Mutating a minibinder against RNA polymerase subunit sigma-24

The binder covered a mostly helical surface near the C-terminal end of its target, RNA polymerase subunit sigma-24 from Lentisphaerota (the sequence used may be just one domain of the protein). That surface ran from a polar, lysine-bearing region, across a valine and a threonine, to a helix face carrying glycine, phenylalanine and histidine. All the structures and binding outcomes here were computed, and none was measured.

Target sequence: METQSTETAALQEKAGNGEMTEIVSVIREREAPLLRYASRLIRDSDGAKDIVQEVFIRYVRISQTEDKGRIENLPAWLYRVTRNLCLDHLKSKRVQLEIPIDEKIADFAGTDQPDRTFEKKEAMLLARKKIMELEPRDREIVVLKIEHGRSYKEIAEIMGISVTNVGFILHTAMKKLVKEFNAEAKGK

Starting binder: MKEYVDRARALREEFEAGGGESEEAVKEFTRKAKPLIDEFDRALVSVDDEEEADQAVFEFAKGLKIP

Structure prediction before any mutation:
């Protein structure tokens, strides 16, 4: 169970009475996912925490202004701001974007085939390898879809590309994974 | 949304019937595909249901199969 942080309490004081419950609810729901996303984009856990703090400070400020209605999709907005701050962070440190993946992404790409434990393990390792062969931008789209459950429209807004491009990238990525998985099954 | 998927499949079939792969065939496919993609992207703006939009994009991308 997550307790309300001192940071959350300070944000409540800045937001004022009328919107405090909604703001706290958004922070409580979104903090952990955004931190996971930021941590995946950068390799600096303290930096990721600072970035997510700044994202919520910006959210509170917009919630207190007439620009509040300009956020059409709040989750997409939060991820987009997080992404932009992460990219600025990497640029300032002259570090390349890397998108590591874990078992959750590899399990999805390897399919949920419960009757083949040894073959499933090999499929998961192959899927992870093939996802890591994608360009970092394409791999990020896979992460947003699979790990974070974002819609194609949300991913398009987050990454600043067309919805159809998200579709093509995801289709191509999944096609490569299925093709390689079948080829390895035959080769064994 | 179905109309766009059908148009994507038809364009793909036309490309494949022409033998595919030549530089000229790829250029013609690309020329016809770009306005179709632009129309589809604009039409998606009005689709409010996220699952409906995702399914339409999935089917469109699958149907067009950019070579």
């Amino acid at each position: 169970m997550e307790t309300q942080s001192t940071e959350t309490a300070a944000l409540q004081e800045k937001a004022g009475n009328g919107e405090m419950t909604e703001i706290v609810s958004v922070i409580r729901e979104r903090e952990a996912p955004l931190l996971r996303y930021a941590s995946r984009l950068i390799r600096d856990s303290d930096g990721a925490k600072d970035i997510v703090q700044e994202v919520f400070i910006r959210y509170v400020r917009i919630s207190q202004t007439e620009d509040k209605g300009r956020i059409e999709n709040l989750p997409a907005w939060l991820y987009r701001v997080t992404r932009n701050l992460c990219l600025d962070h990497l640029k300032s440190k002259r570090v390349q974007l890397e998108i590591p993946i874990d078992e959750k992404i590899a399990d999805f790409a390897g399919t949920d085939q419960p009757d083949r434990t040894f073959e499933k393990k090999e499929a998961m390792l192959l899927a992870r390898k093939k996802i890591m062969e994608l360009e970092p931008r394409d791999r990020e789209i896979v992460v947003l879809k699979i790990e974070h459950g974002r819609s194609y429209k949300e991913i398009a807004e987050i990454m600043g590309i067309s919805v159809t491009n998200v579709g093509f990238i995801l289709h191509t990525a999944m096609k490569k994974l299925v093709k390689e998985f079948n080829a390895e099954a035959k080769g064994k | 949304m179905k109309e766009y998927v059908d148009r994507a499949r038809a364009l793909r079939e036309e490309f494949e019937a022409g033998g595919g792969e030549s530089e000229e065939a790829v250029k013609e496919f690309t020329r016809k595909a770009k306005p179709l993609i632009d129309e589809f992207d604009r039409a998606l703006v009005s689709v409010d249901d996220e699952e409906e939009a995702d399914q339409a994009v999935f089917e469109f991308a699958k149907g067009l199969k950019i070579p």

The binder had 67 residues, so every residue numbered above 67 belongs to the target, and every mutation belongs to the binder. Its second and third helices, with the loops after them, met the target from K145 to H171. A script chose the mutations. Each design was built on and compared with the best one so far, which I'll call the working design.

The first design was L44W/E50L. L44, in helix 2, had rested against target V163 and made a backbone hydrogen bond to K153, while E50, in helix 3, had touched S151 near the like-charged E154. Predicted affinity decreased sharply, and the complex could not be modelled reliably. Tryptophan may have been too bulky for the space beside V163, though the pair left the cause uncertain.

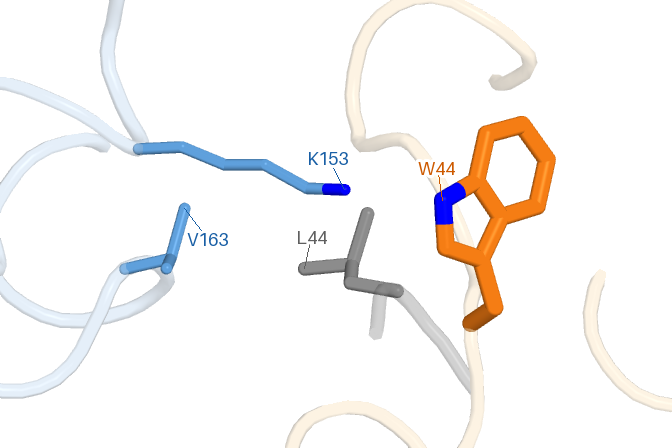
L44W overlaid on the earlier pose beside target K153 and V163, with the old side chain gray, the new one orange and target residues blue. These views use one predicted model apiece and draw its polar contacts as dashes; the text goes by what most predictions agree on, which may be fewer bonds.

Next came D41S. This helix 2 aspartate had hydrogen bonded to both the side chain and the backbone of target T164. The mutation was predicted to weaken binding greatly, and no dependable binding position emerged. Serine can hydrogen bond, but it is shorter and uncharged, so it probably could not replace a carboxylate at T164.

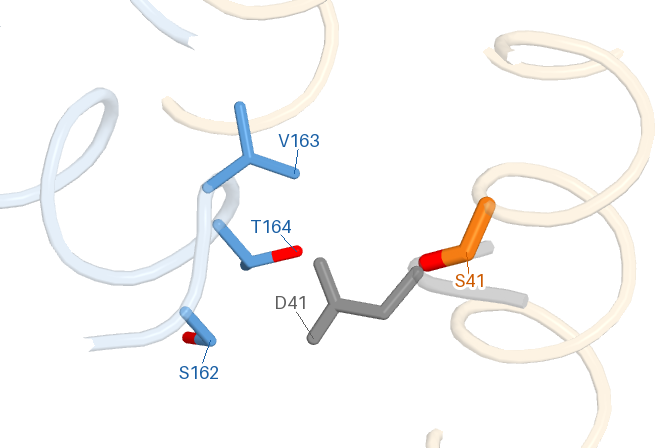
D41S with target S162, V163 and T164.

F29L changed a helix 2 residue that had no consistent contact with the target. Computed binding went up, and F29L entered the working design. The leucine stayed clear of the target too, so the contacts did not explain the gain. An effect on the binder's own packing was one possibility.

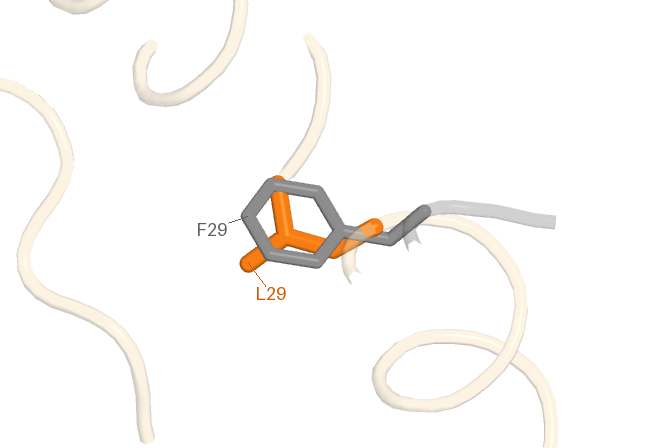
F29L, with no target residue near enough to be drawn.

K62R/L64I altered the end of helix 3, where K62 had lain against target H171 and L64 against F168. Predicted affinity fell steeply, leaving no trustworthy model of the complex. Both swaps look conservative, but arginine has a broader tip than lysine, and isoleucine branches closer to the backbone than leucine. Either might have spoiled the fit.

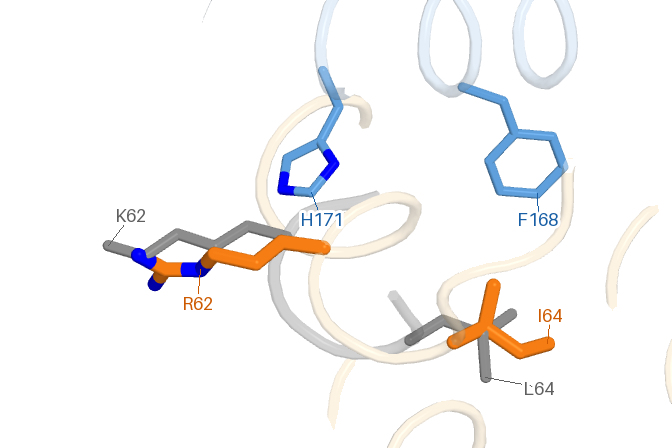
K62R/L64I with target F168 and H171.

E50K reversed the charge of the glutamate that touched target S151 and sat near E154. Computed binding was essentially unchanged, and the working design kept E50. The lysine still met S151. Removing a like-charge pair looks attractive on paper, but this one probably cost little, perhaps because water screened it.

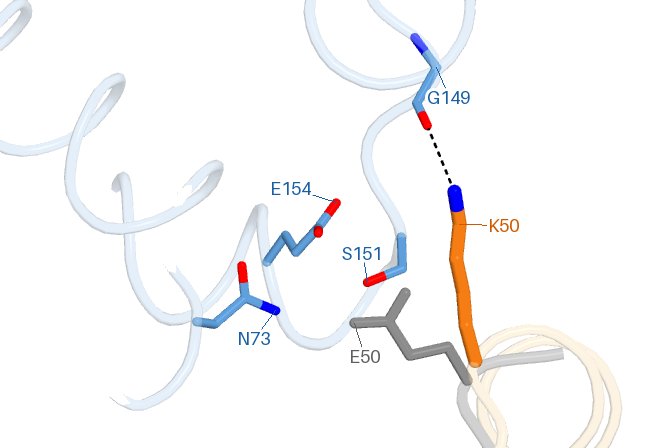
E50K with target N73, G149, S151 and E154.

K62R was then tried alone, replacing the lysine beside target H171. It was predicted to weaken binding. Arginine still lay against H171, so no lost contact accounted for this. The decrease was smaller than with K62R/L64I, suggesting that L64I had added harm of its own at F168.

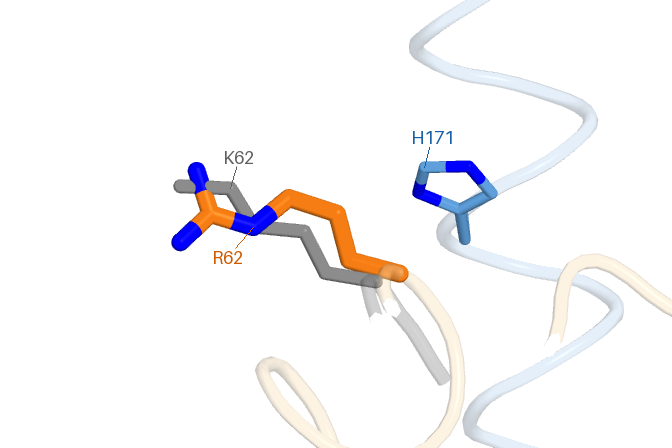
K62R with target H171.

In F40H/D54S, the helix 2 phenylalanine had only grazed target T164. D54, in helix 3, had formed a salt bridge with K145, rested on S151 and Y152, and hydrogen bonded to the Y152 backbone. Computed binding dropped a long way, and the binder's placement became uncertain. Serine could not supply the salt bridge and may have fallen short of Y152, although a polar histidine at 40 could also have unsettled the binder's packing.

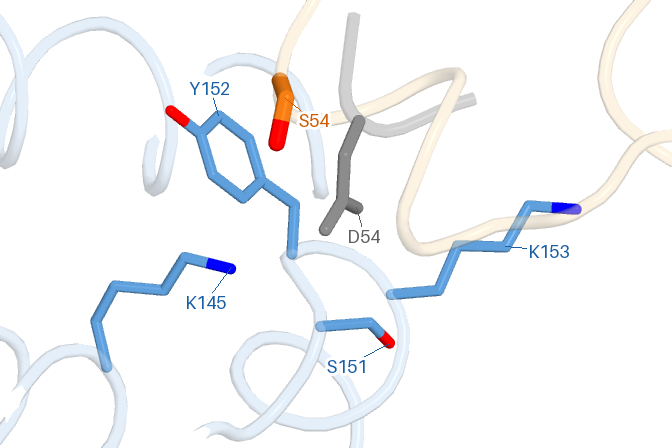
D54S overlaid on the earlier pose, with target K145, S151, Y152 and K153.

F58Y/A61L changed helix 3, where F58 had brushed target Y152 and A61 had sat against G167 and F168. The pair was predicted to weaken binding severely. Y58 now brushed H171, and L61 still met G167 and F168, but K62 came off H171, and L64 and I66 came off F168. New contacts from D41 to V163 and T164, and from V45 to the target's K153, did not compensate. Glycine lets a neighbouring helix come very close, so a leucine opposite G167 may have levered the binder's end away.

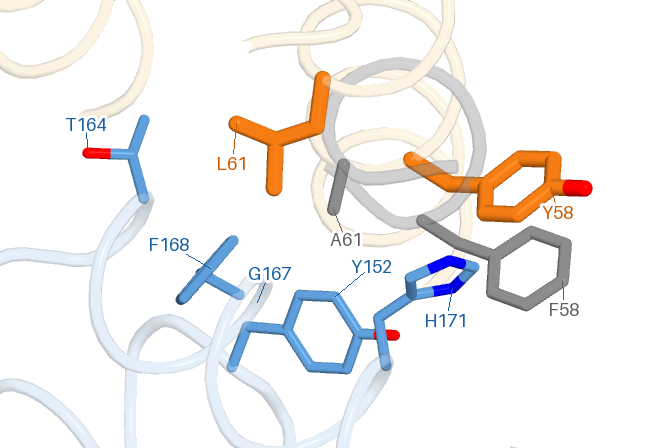
A61L and F58Y with target Y152, T164, G167, F168 and H171.

D41A/K62L replaced the aspartate bonded to target T164 and the lysine lying on H171. Predicted affinity decreased heavily, with no credible arrangement of the two proteins. An alanine side chain cannot hydrogen bond, so the result agreed with D41S in suggesting a need for a carboxylate here. The share due to K62L was unknown.

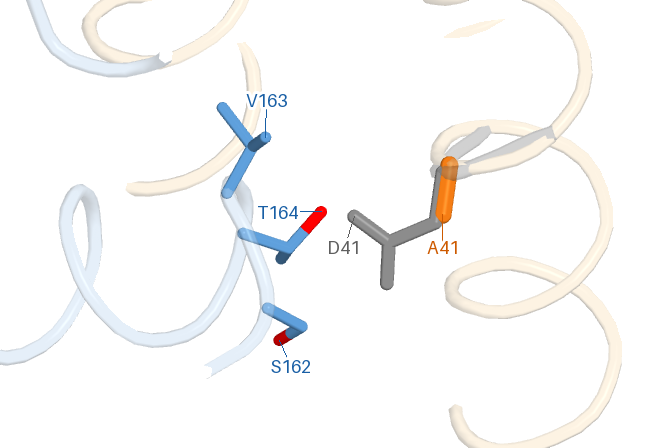
D41A overlaid on the earlier pose, with target S162, V163 and T164.

D48K/A61T combined a charge reversal in the loop after helix 2, at a residue with no regular target contact, with a change to the alanine facing G167 and F168. Predicted affinity increased, and both mutations joined F29L in the working design. K48 remained away from the target, T61 kept the alanine's partners, and D41 now also nestled against T164. Threonine may have filled the space a little better, or K48 may have helped indirectly, but neither was tested alone.

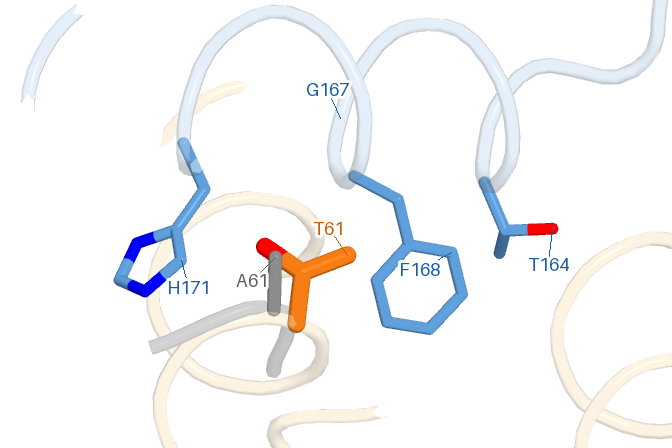
A61T with target T164, G167, F168 and H171.

D41E/I66L lengthened the acid at target T164 and reshaped the tail residue that lay on F168. Computed binding rose, and the working design took on both mutations. E41 kept the hydrogen bonds to T164, added one to S162 and leaned on V163. L66 stayed on F168 and L44 gained side-chain contact with K153, while E50 lost a hydrogen bond it had been making to target N73. Keeping the carboxylate while extending its reach was a plausible explanation, though I66L may have contributed.

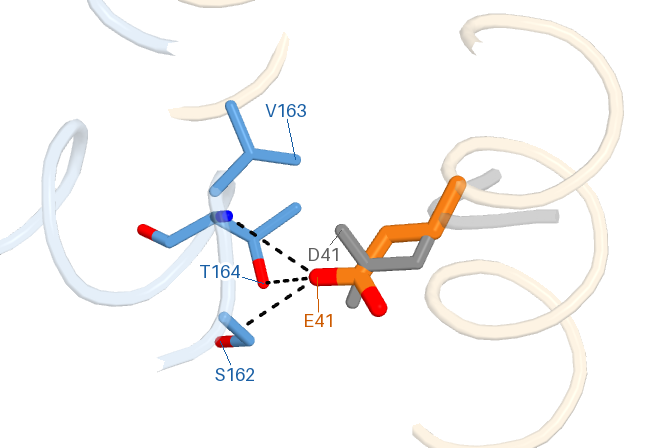
D41E with target S162, V163 and T164.

V45Q/T61V changed a helix 2 valine that just reached target K153, along with the threonine on G167 and F168. Predicted affinity went down substantially. Q45 made similarly faint contact, and V61 added H171 to its partners, but I37 and L64 lost F168, and L44 lost its packing against K153. Valine is about the size of threonine, so bulk alone was a poor explanation. The hydroxyl may have mattered, or V45Q may have been responsible.

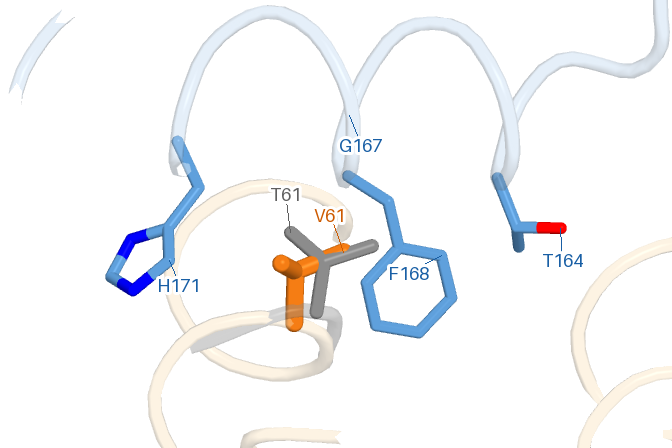
T61V with target T164, G167, F168 and H171.

T61A/L66P restored the alanine opposite target G167 and F168 and put proline in place of the tail leucine on F168. This was predicted to weaken binding. A61 held the same partners, but P66 left F168 and only skimmed H171, and E41 lost its bond to S162. Less hydrophobic cover on F168 was a likely cost, which could not be separated from the reversion at 61.

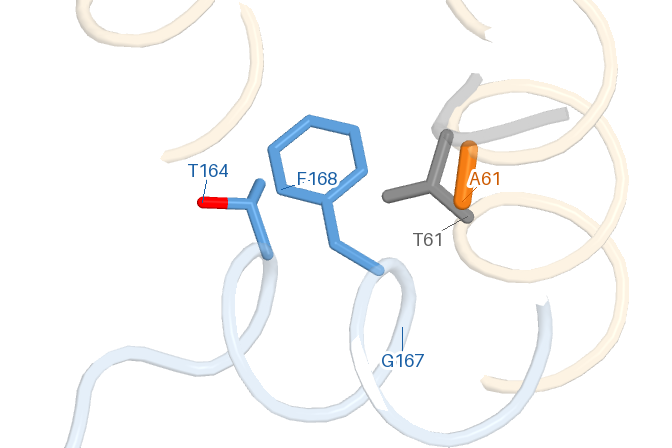
T61A with target T164, G167 and F168.

A53F/L66F introduced aromatic rings at a helix 3 alanine, by then hardly touching target K153, and at the leucine on F168. Computed binding fell markedly. F53 settled against K153 and V163, while L44 lost its contacts with both, including the backbone hydrogen bond. F66 moved from F168 to K175. The ring at 53 appeared to have taken L44's place, so its new contacts came at the expense of existing ones.

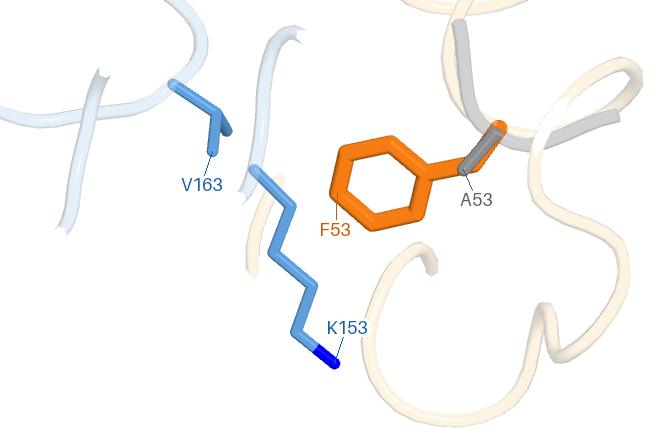
A53F with target K153 and V163.

A53Y/L64Y replaced that same alanine near target K153 and the helix 3 leucine on F168. Predicted affinity decreased by a wide margin. Y53 occupied K153 and V163, L44 again lost its hold on them, and Y64 scarcely met F168. F58 gained contact with Y152, and G63 a backbone hydrogen bond to H171. Seeing L44 displaced in both designs with a ring at 53 supported the inference that this position needed to stay small.

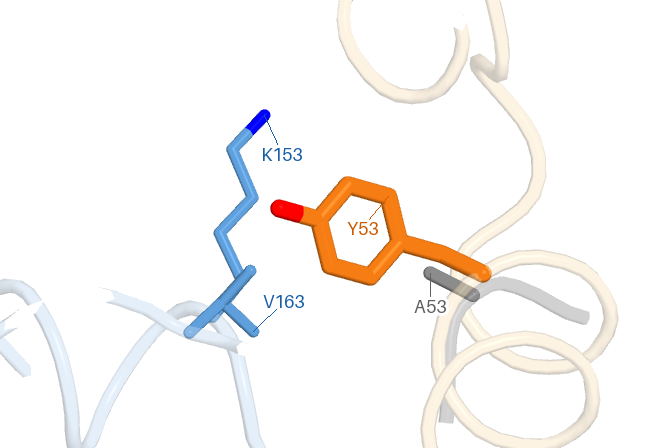
A53Y with target K153 and V163.

T61P changed only the threonine against target G167 and F168. It was predicted to weaken binding drastically. P61 made no lasting target contact, and K62 moved onto G167 and F168. I37 lost F168, F60 lost T164, and L44 no longer lay against K153. Proline lacks the amide hydrogen that a helix needs, so it probably distorted helix 3 and shifted the interface.

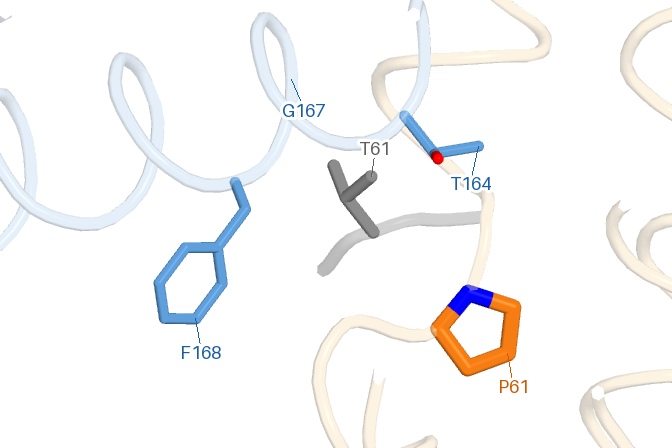
T61P with target T164, G167 and F168.

D54N/K62Q neutralised the aspartate paired with target K145 and the lysine on H171. Computed binding went down. N54 retained S151, Y152 and the bond to the Y152 backbone, but the salt bridge was gone, while Q62 still touched H171. The missing charge pair was the most visible cause, although K62Q was not tested separately. Keeping aspartate's shape may explain why the loss was milder than with F40H/D54S.

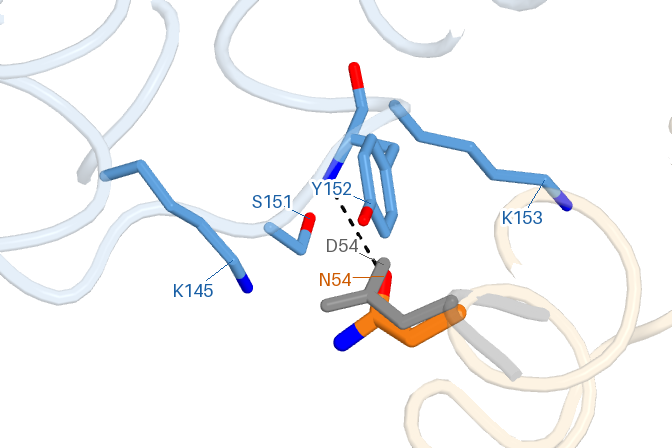
D54N with target K145, S151, Y152 and K153.

K34R/L44H changed a helix 2 lysine with no persistent target contact, plus the leucine that lay on K153 and V163 and made a backbone bond to K153. Predicted affinity decreased greatly, and no convincing complex was obtained. As with tryptophan, a flat ring probably suited this spot less well than leucine, and histidine is also more polar. An effect of K34R could not be excluded.

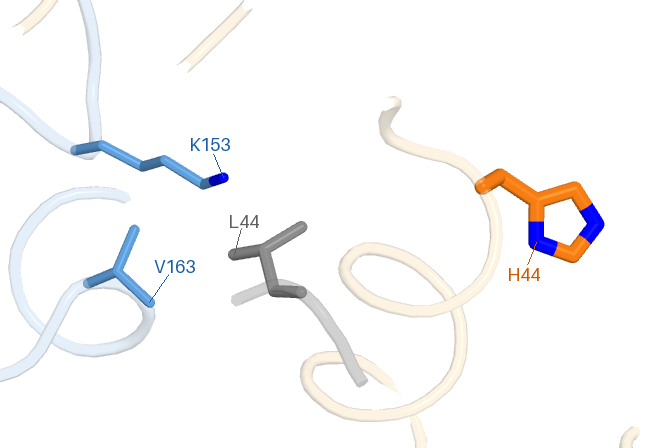
L44H overlaid on the earlier pose, with target K153 and V163.

The best design overall carried F29L/D41E/D48K/A61T/I66L. Its predicted binding was far stronger than that of the start, and its interface was modelled with confidence.

Final binder: MKEYVDRARALREEFEAGGGESEEAVKELTRKAKPLIDEFERALVSVKDEEEADQAVFEFTKGLKLP

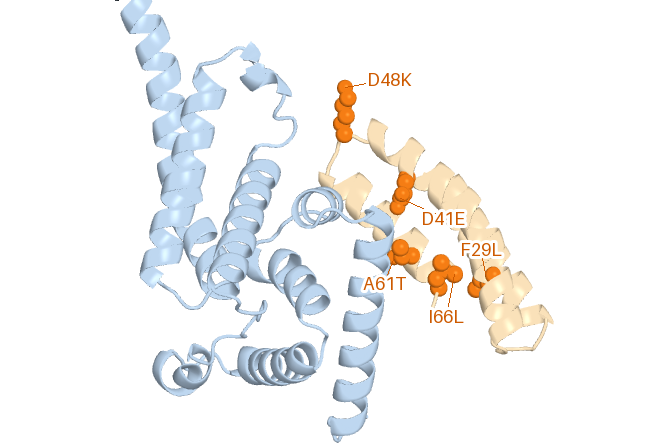
The whole final complex, with the target pale blue, the binder pale orange and the side chains that differ from the start as orange spheres.

For this target, the predictions favored acidic side chains at binder positions 41 and 54: glutamate reaching S162 and T164, and aspartate pairing with K145 and bonding to the Y152 backbone. They favored leucine at 44 against K153 and V163, with alanine at 53 leaving it room and the backbones of 44 and 47 bonding to K153. Hydrophobic side chains completed the interface, with V57 on Y152 and V163, F40 and F60 on T164, and I37, L64 and L66 around F168. Threonine or alanine suited position 61 opposite G167, lysine was preferred at 62 beside H171, and position 50 accepted either charge.

The predictions argued against removing either key carboxylate and against proline at 61. With less certainty, since these mutations came in pairs, they also disfavored rings at 44 or 53, leucine or valine at 61, and replacements at 64 or 66 that loosened the cover on F168.